A tyrosine on a helix of the target, a PadR family transcriptional regulator from Actinomycetota, stands out in a site that also includes a second tyrosine and an arginine-rich strand. The binder is a 92-residue minibinder. All structures and changes in binding described here are predicted, not measured.

Target sequence: MTEQALYILASLARAECHGYGISRDAEELSGGRVRLTAGTLYGALNRLTADGLVEPAGEREVQGRRRRYYRITAAGSAALAEEVERLRSTAAVLGARVRTAPA

Starting binder: SKVFKEIEKLIKKYFKEKAKLLKNGKNSEDLDKLDDEFFKDLLEVFFKNGVYSFLIAFLIAMLVLGQDPRDDDAYELWYDKYKRYKKKFEKQ

Predicted complex (target, then binder):
């Protein structure tokens, strides 16, 4: 799973959201490491939708602006959980090596 | 005009490179990067010729990239990129 896909799914796991909101949330969650531009965001959303991990959640008017919302699917939630567990397990293994490494 | 000819060259380059990527079966981050590069290059042509209209650049980009100009999320995302690049250009 790409880092972009990870943070998009993480953003949508909290709440369904529109494209610009997802971009801002992903940047915040990643500490600024993941910056989703217009091209990058829609490309990643299209791939996640094609893979069945994300789906359209309709259009809504927010502060006078019509926005297209997306939501995570059950498959997307499962994929996110699997990736989080992989990262947690990797961190535990590597953390042990850091603690035993020379200072 | 010279500005129009420069824009035409950018458009031709964009579609030539897009066709290459699609022929190689790449529906990937490389395509995403191409869109961002086109917008950056378009802004460079605009700014070097004293044109600072985001709206005109945005509408050209939407037409070329096949994106919906009525999409407010697209507008905000491309406007953020415009602002960042304008700041960089003004510091040169």
């Amino acid at each position: 799973m790409t880092e972009q896909a990870l943070y998009i799914l993480a953003s949508l796991a909290r709440a369904e959201c529109h494209g610009y909101g997802i971009s801002r949330d992903a940047e915040e969650l990643s500490g600024g490491r993941v910056r989703l531009t217009a091209g990058t965001l829609y490309g990643a959303l299209n791939r996640l939708t094609a893979d069945g991990l994300v789906e359209p959640a309709g259009e809504r008017e927010v502060q006078g602006r019509r926005r297209r919302y997306y939501r995570i699917t059950a498959a997307g939630s499962a994929a996110l959980a699997e990736e989080v567990e992989r990262l947690r397990s990797t961190a535990a293994v590597l953390g042990a090596r850091v603690r035993t490494a020379p200072a | 005009s010279k500005v129009f000819k420069e824009i035409e060259k950018l458009i031709k380059k964009y579609f030539k490179e897009k066709a290459k990527l699609l022929k190689n079966g790449k529906n990937s981050e490389d395509l995403d990067k191409l869109d961002d590069e086109f917008f950056k290059d378009l802004l460079e042509v605009f700014f070097k010729n004293g044109v600072y209209s985001f709206l005109i650049a945005f509408l050209i980009a939407m037409l070329v990239l096949g994106q919906d100009p009525r999409d407010d999320d697209a507008y905000e995302l491309w406007y953020d990129k415009y602002k960042r690049y304008k700041k960089k250009f003004e510091k040169q």

That tyrosine, Tyr20, meets Asp73, Glu76, Leu77 and Asp80 on the binder's helix 4, while helix 2 lies against the target's Thr37, Gly39, Thr40 and Arg47. Each design makes substitutions in the parent sequence, the best binder so far, and replaces it only by improving on it.

Q: Is Asp71Leu predicted to hold the target more firmly than the starting binder does?

A: No, less firmly. Asp71, in a binder loop, hydrogen-bonds to target Tyr42. The variant cannot be placed reliably, but leucine's inability to make that bond is a likely cause.

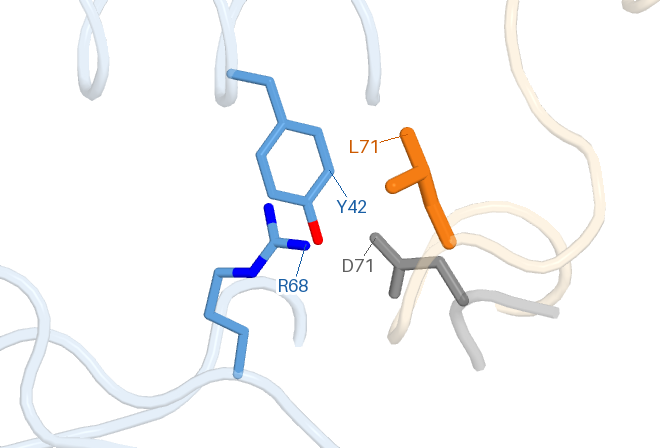
Asp71Leu, with the old side chain gray, the new one orange, and target Tyr42 and Arg68 blue. Here and below, any dashes link polar atoms that lie close in one sampled model; a bond that most other predictions lack is treated as absent in the text.

Q: Does Asn27Asp + Asp73Gln give the target a stronger predicted partner?

A: No, a weaker one, with no dependable pose. Loop residue Asn27 has no steady contact, whereas Asp73 hydrogen-bonds to the target's His18 and Gly19–Tyr20 backbone and pairs with its Arg67. Position 73 is the likelier culprit, though neither substitution is isolated.

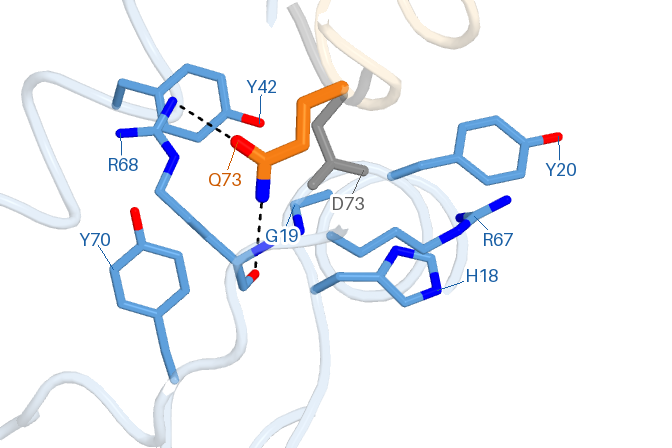
Asp73Gln with target His18, Gly19, Tyr20 and Arg67.

Q: Tighter or looser predicted binding after Asp36Leu?

A: Looser. Asp36 on helix 2 rests against target Thr37 and hydrogen-bonds to it. Leucine's placement is uncertain, but nonpolar bulk seems a poor replacement for that bond.

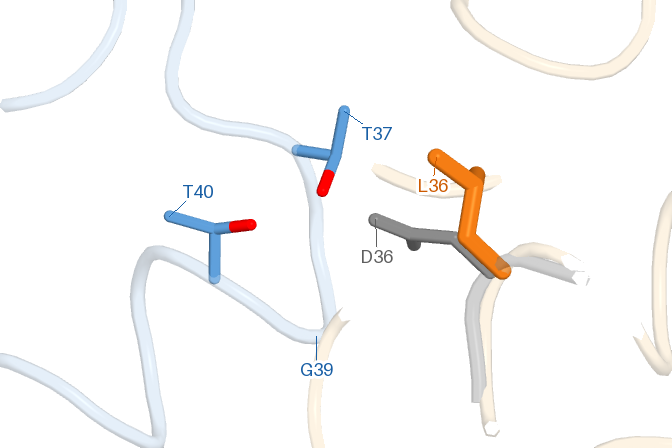
Asp36Leu, overlaid on the parent's pose, with target Thr37, Gly39 and Thr40.

Q: Say the binder carries Asp36Asn + Asp71Trp. Gain, loss, or no real change in computed binding?

A: Loss. The aspartates that bond to target Thr37 and Tyr42 both go, and no convincing complex emerges. Asparagine keeps polarity without charge and tryptophan adds bulk, but their effects cannot be separated.

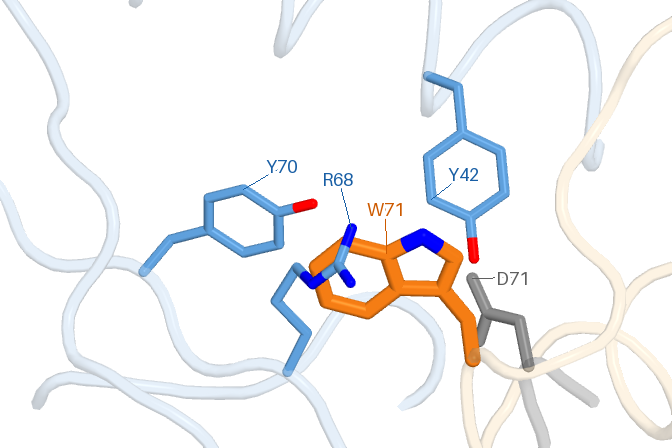
Asp71Trp, overlaid on the parent's pose, with target Tyr42, Arg68 and Tyr70.

Q: What is the predicted binding outcome of Asp80Glu?

A: A reduction. Asp80 on helix 4 touches target Tyr20 and hydrogen-bonds to it. Glutamate keeps the charge, so its extra length may spoil the fit, although its position is unresolved.

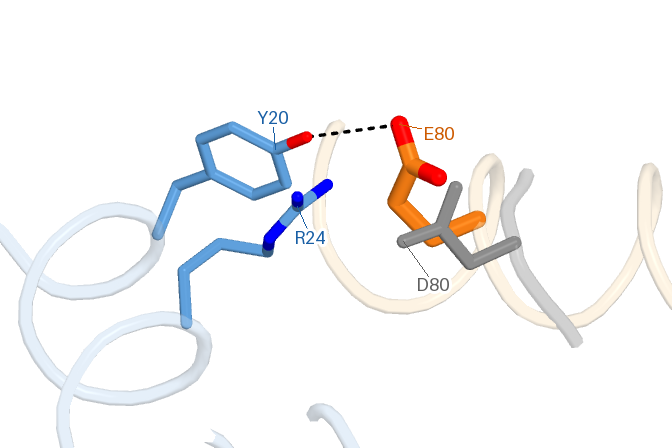
Asp80Glu with target Tyr20 and Arg24.

Q: Does Asp73His leave the target more firmly bound in the model?

A: No, less firmly, and the arrangement is unclear. A small carboxylate suits the backbone at target Gly19 and Tyr20, where a helix begins. A larger, mostly neutral ring probably matches neither that spot nor target Arg67.

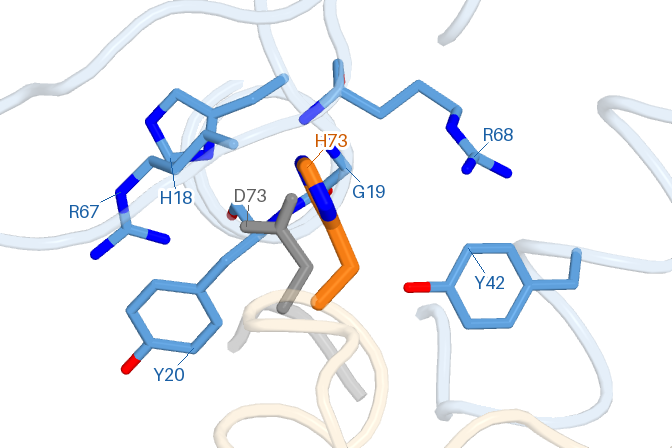
Asp73His, overlaid on the parent's pose, with target His18, Gly19, Tyr20 and Arg67.

Q: Is Ser28Asp + Asp73Gln expected to make a stronger partner?

A: No, a weaker one, which cannot be confidently positioned. Ser28 on helix 2 only grazes target Arg47. Suspicion again falls on losing Asp73, though glutamine is not tested alone.

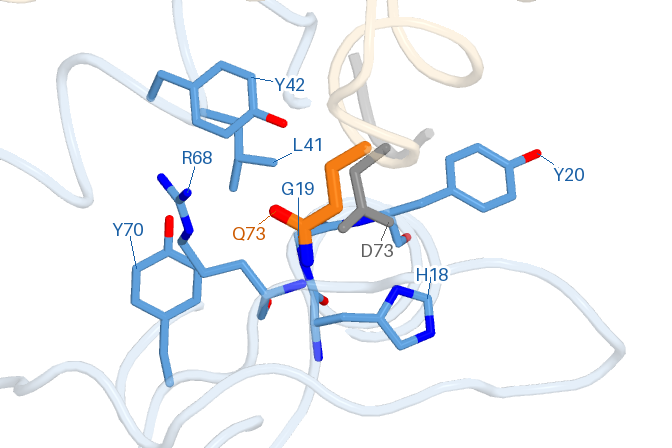
Asp73Gln, overlaid on the parent's pose, with target His18, Gly19 and Tyr20.

Q: Is modelled binding tighter or looser after Trp78Tyr?

A: Tighter, and this becomes the parent sequence. Either ring on helix 4 sits against target Ala38. Elsewhere, binder Asp68 and Asp72 gain salt bridges to target Arg66 and Arg65 respectively, and binder Arg70 gains a backbone hydrogen bond to Arg66, while Asp73 loses its bridge to target Arg67. The smaller ring may let the binder settle against the strand.

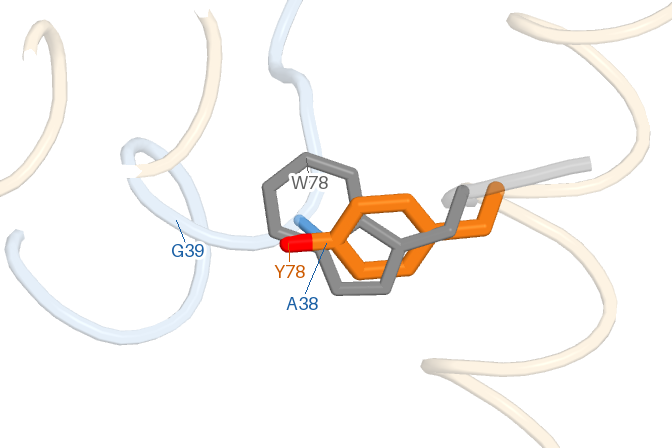
Trp78Tyr with target Ala38 and Gly39.

Q: Suppose Asp35Ile goes in. Predicted gain, loss, or no real change?

A: A large loss. Asp35 on helix 2 has no lasting target contact and the variant has no trustworthy pose, so the contacts do not explain it.

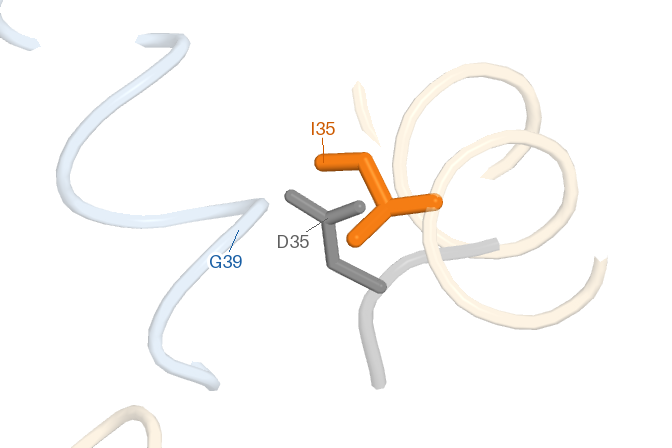
Asp35Ile with target Gly39.

Q: What does Arg70Leu do to computed binding?

A: It reduces it, leaving the pose uncertain. This loop residue bonds to target Arg66 through its backbone, which leucine also has, so any effect may be indirect, through loop shape.

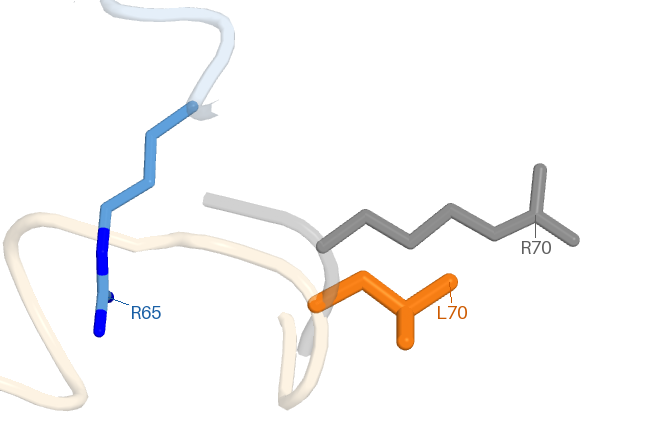
Arg70Leu with target Arg65.

Q: Should we expect a firmer hold from Ser28Tyr + Tyr75Glu?

A: No, a far weaker one. In this parent, Ser28 hydrogen-bonds to target Arg47, and Tyr75 on helix 4 leans on target Arg65. Crowding at the first or lost packing at the second could be responsible; no reliable structure settles it.

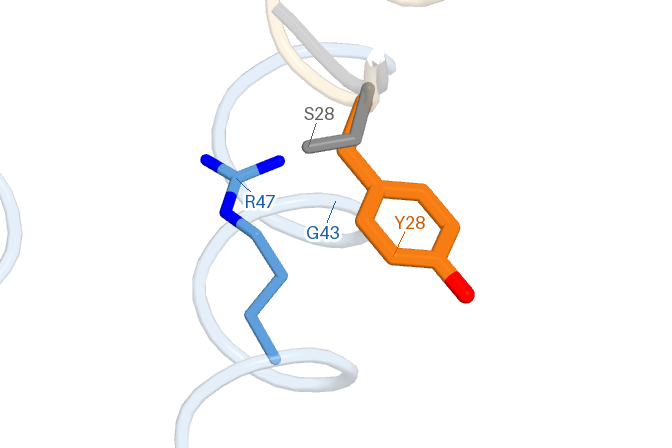
Ser28Tyr, overlaid on the parent's pose, with target Gly43 and Arg47.

Q: Does Lys81Met give the target a stronger predicted partner?

A: Yes, a stronger one, and Met81 joins Tyr78 in the parent sequence. Lysine on helix 4 only brushes target Thr37, whereas methionine packs against it, although binder Asp36 stops doing so. An uncharged side chain plausibly suits threonine's methyl group better.

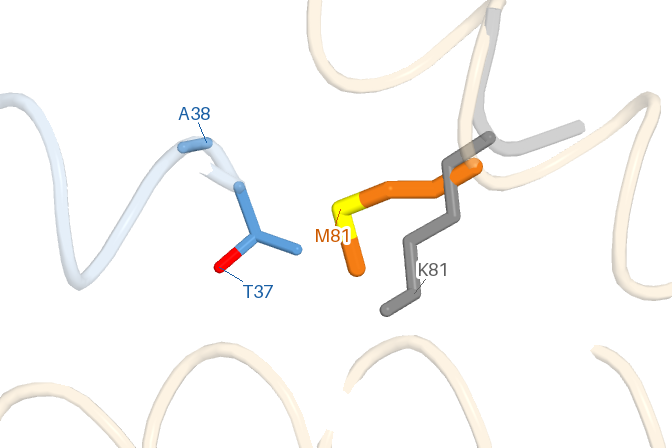
Lys81Met with target Thr37 and Ala38.

Q: Tighter or looser computed binding after Glu29Lys?

A: Neither, really, so Glu29 stays. On helix 2 it skims target Thr2 and Arg47, and lysine skims only Arg47. The position seems too peripheral for charge reversal to matter.

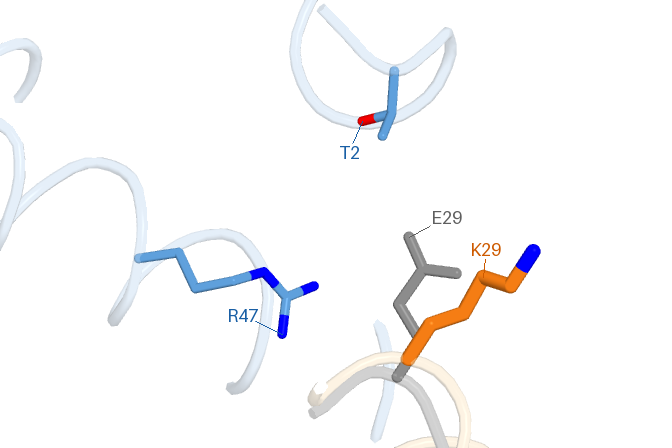
Glu29Lys with target Thr2 and Arg47.

Q: Say we introduce Asp71Tyr. Gain, loss, or no real change in the prediction?

A: Loss. Asp71 now pairs with target Arg66 and Arg68 besides bonding to Tyr42. Tyrosine instead lies against both arginines and hydrogen-bonds to target Glu59, while binder Asp68 and Arg70 lose their links to Arg66. New helix 4 contacts with target Arg67 and Tyr42 apparently fail to compensate.

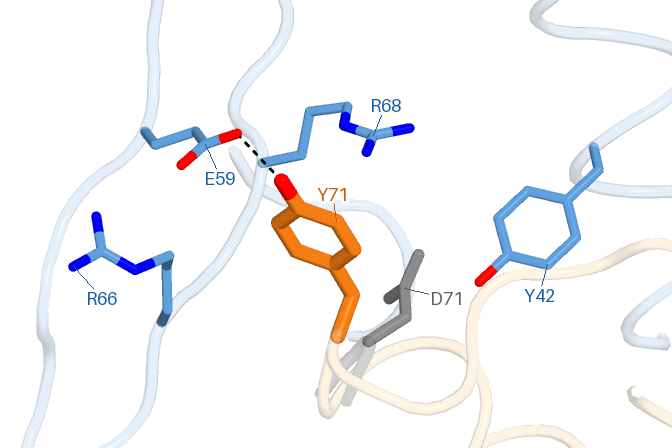
Asp71Tyr with target Tyr42, Glu59, Arg66 and Arg68.

Q: What is the modelled binding outcome of Met81Tyr?

A: No meaningful shift, and Met81 remains. Tyrosine also covers target Thr37. Gains elsewhere, including hydrogen bonds from binder Asp36 to target Thr40, may offset losses such as Asp80's hold on target Tyr20.

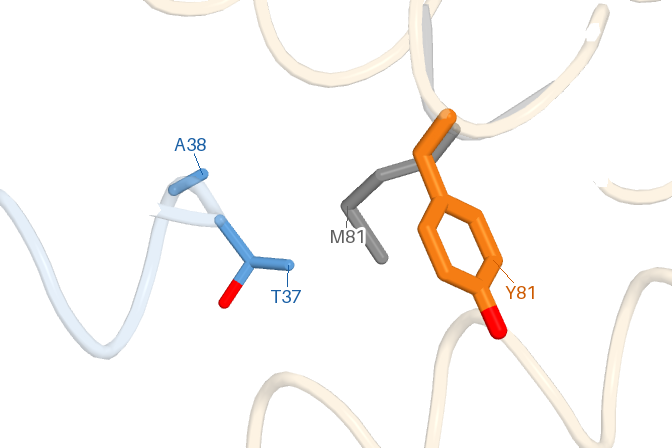
Met81Tyr with target Thr37 and Ala38.

Q: Is the target predicted to be bound more firmly with Asp71Glu?

A: No, less firmly. Glutamate keeps the salt bridge to target Arg68 but loses the links to Tyr42 and Arg66, and binder Asp72 gives up its bridges to target Arg65 and Arg67. Aspartate's short reach seems to matter along with its charge.

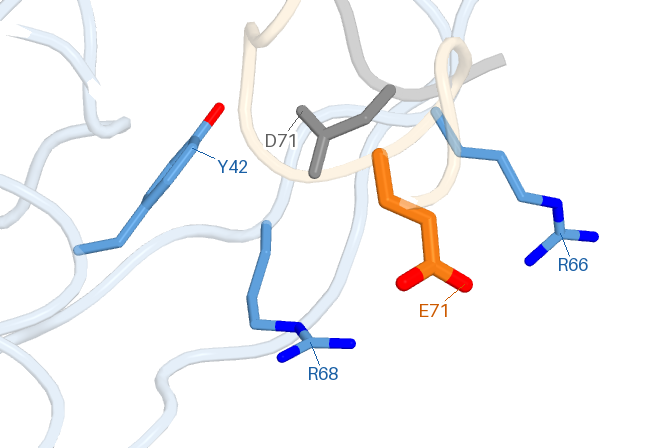
Asp71Glu with target Tyr42, Arg66 and Arg68.

Q: Does Arg70Asp make a stronger partner in the model?

A: No, an equivalent one, and it is not kept. Binder positions 70 and 72 lose their backbone bonds to target Arg66, but Asp73 and Glu76 gain salt bridges to target Arg67, perhaps balancing the cost.

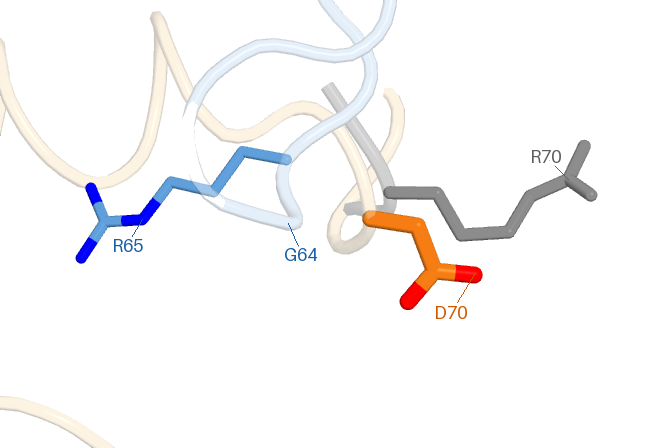
Arg70Asp with target Gly64 and Arg65.

Q: Tighter or looser predicted binding after Asp35Ile + Arg84Lys?

A: Tighter, and both enter the parent sequence. Ile35 rests on target Gly39. On helix 4, Arg84 pairs with target Glu27 but sits near the like-charged target Arg35; lysine steadily contacts neither. Binder Asp73 and Glu76 also gain bridges to target Arg67. Added packing and eased repulsion may both help, but Asp35Ile alone fares badly in an earlier parent and Arg84Lys is untested alone, so neither takes the credit.

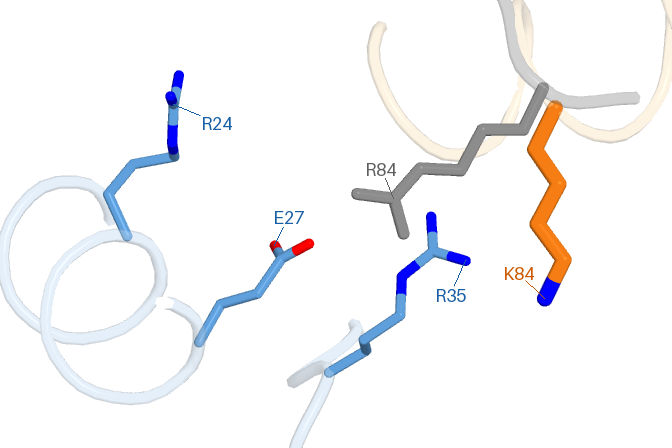
Arg84Lys with target Arg24, Glu27 and Arg35.

Q: Suppose Arg70Asp goes into this parent. Computed gain, loss, or no real change?

A: Loss. The backbone bonds to target Arg66 disappear again. This parent already has the Asp73 and Glu76 bridges to target Arg67, so there may be less to gain in exchange.

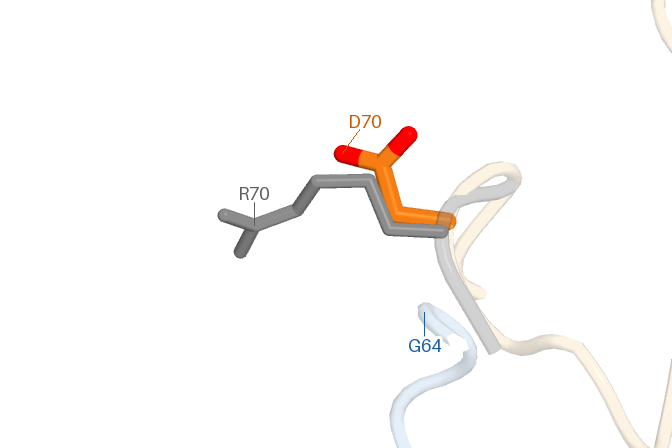
Arg70Asp with target Gly64.

The best design carries Asp35Ile + Trp78Tyr + Lys81Met + Arg84Lys and is predicted to bind far better than the start.

Final sequence: SKVFKEIEKLIKKYFKEKAKLLKNGKNSEDLDKLIDEFFKDLLEVFFKNGVYSFLIAFLIAMLVLGQDPRDDDAYELYYDMYKKYKKKFEKQ

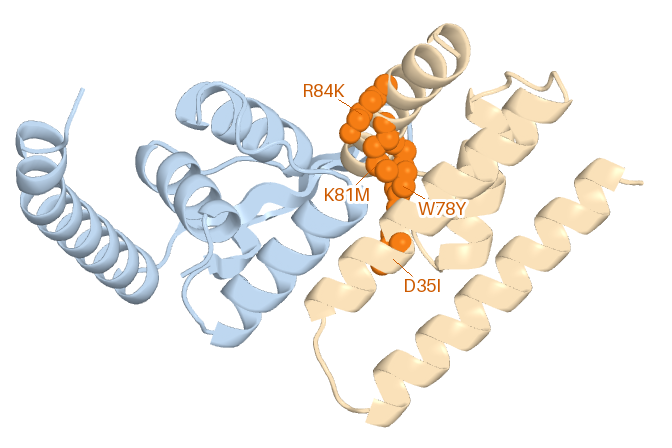
The final complex, with the target pale blue, the binder pale orange and the substituted side chains as orange spheres.

The predictions favor a binder that meets this target with short acidic side chains: Asp73 at the target's His18–Tyr20 stretch, Asp80 at its Tyr20, Asp71 at its Tyr42 and Arg68, and Asp36 at its Thr37. Binder Asp68, Asp72 and Glu76 pair with the arginine-rich strand, whose backbone is held by Arg70 and Asp72. Binder Asp32 pairs with target Arg47 and Leu77 lies against target Tyr20 and Tyr42, though neither is varied here.

For packing, they favor tyrosine over tryptophan at binder position 78 and an uncharged methionine or tyrosine at 81, with Ile35 supported only alongside Met81 and Lys84. They disfavor replacing the hydrogen-bonding aspartates with bulky or nonpolar residues, lengthening Asp71 or Asp80 even to glutamate, and giving up Arg70, whose replacement is at best neutral.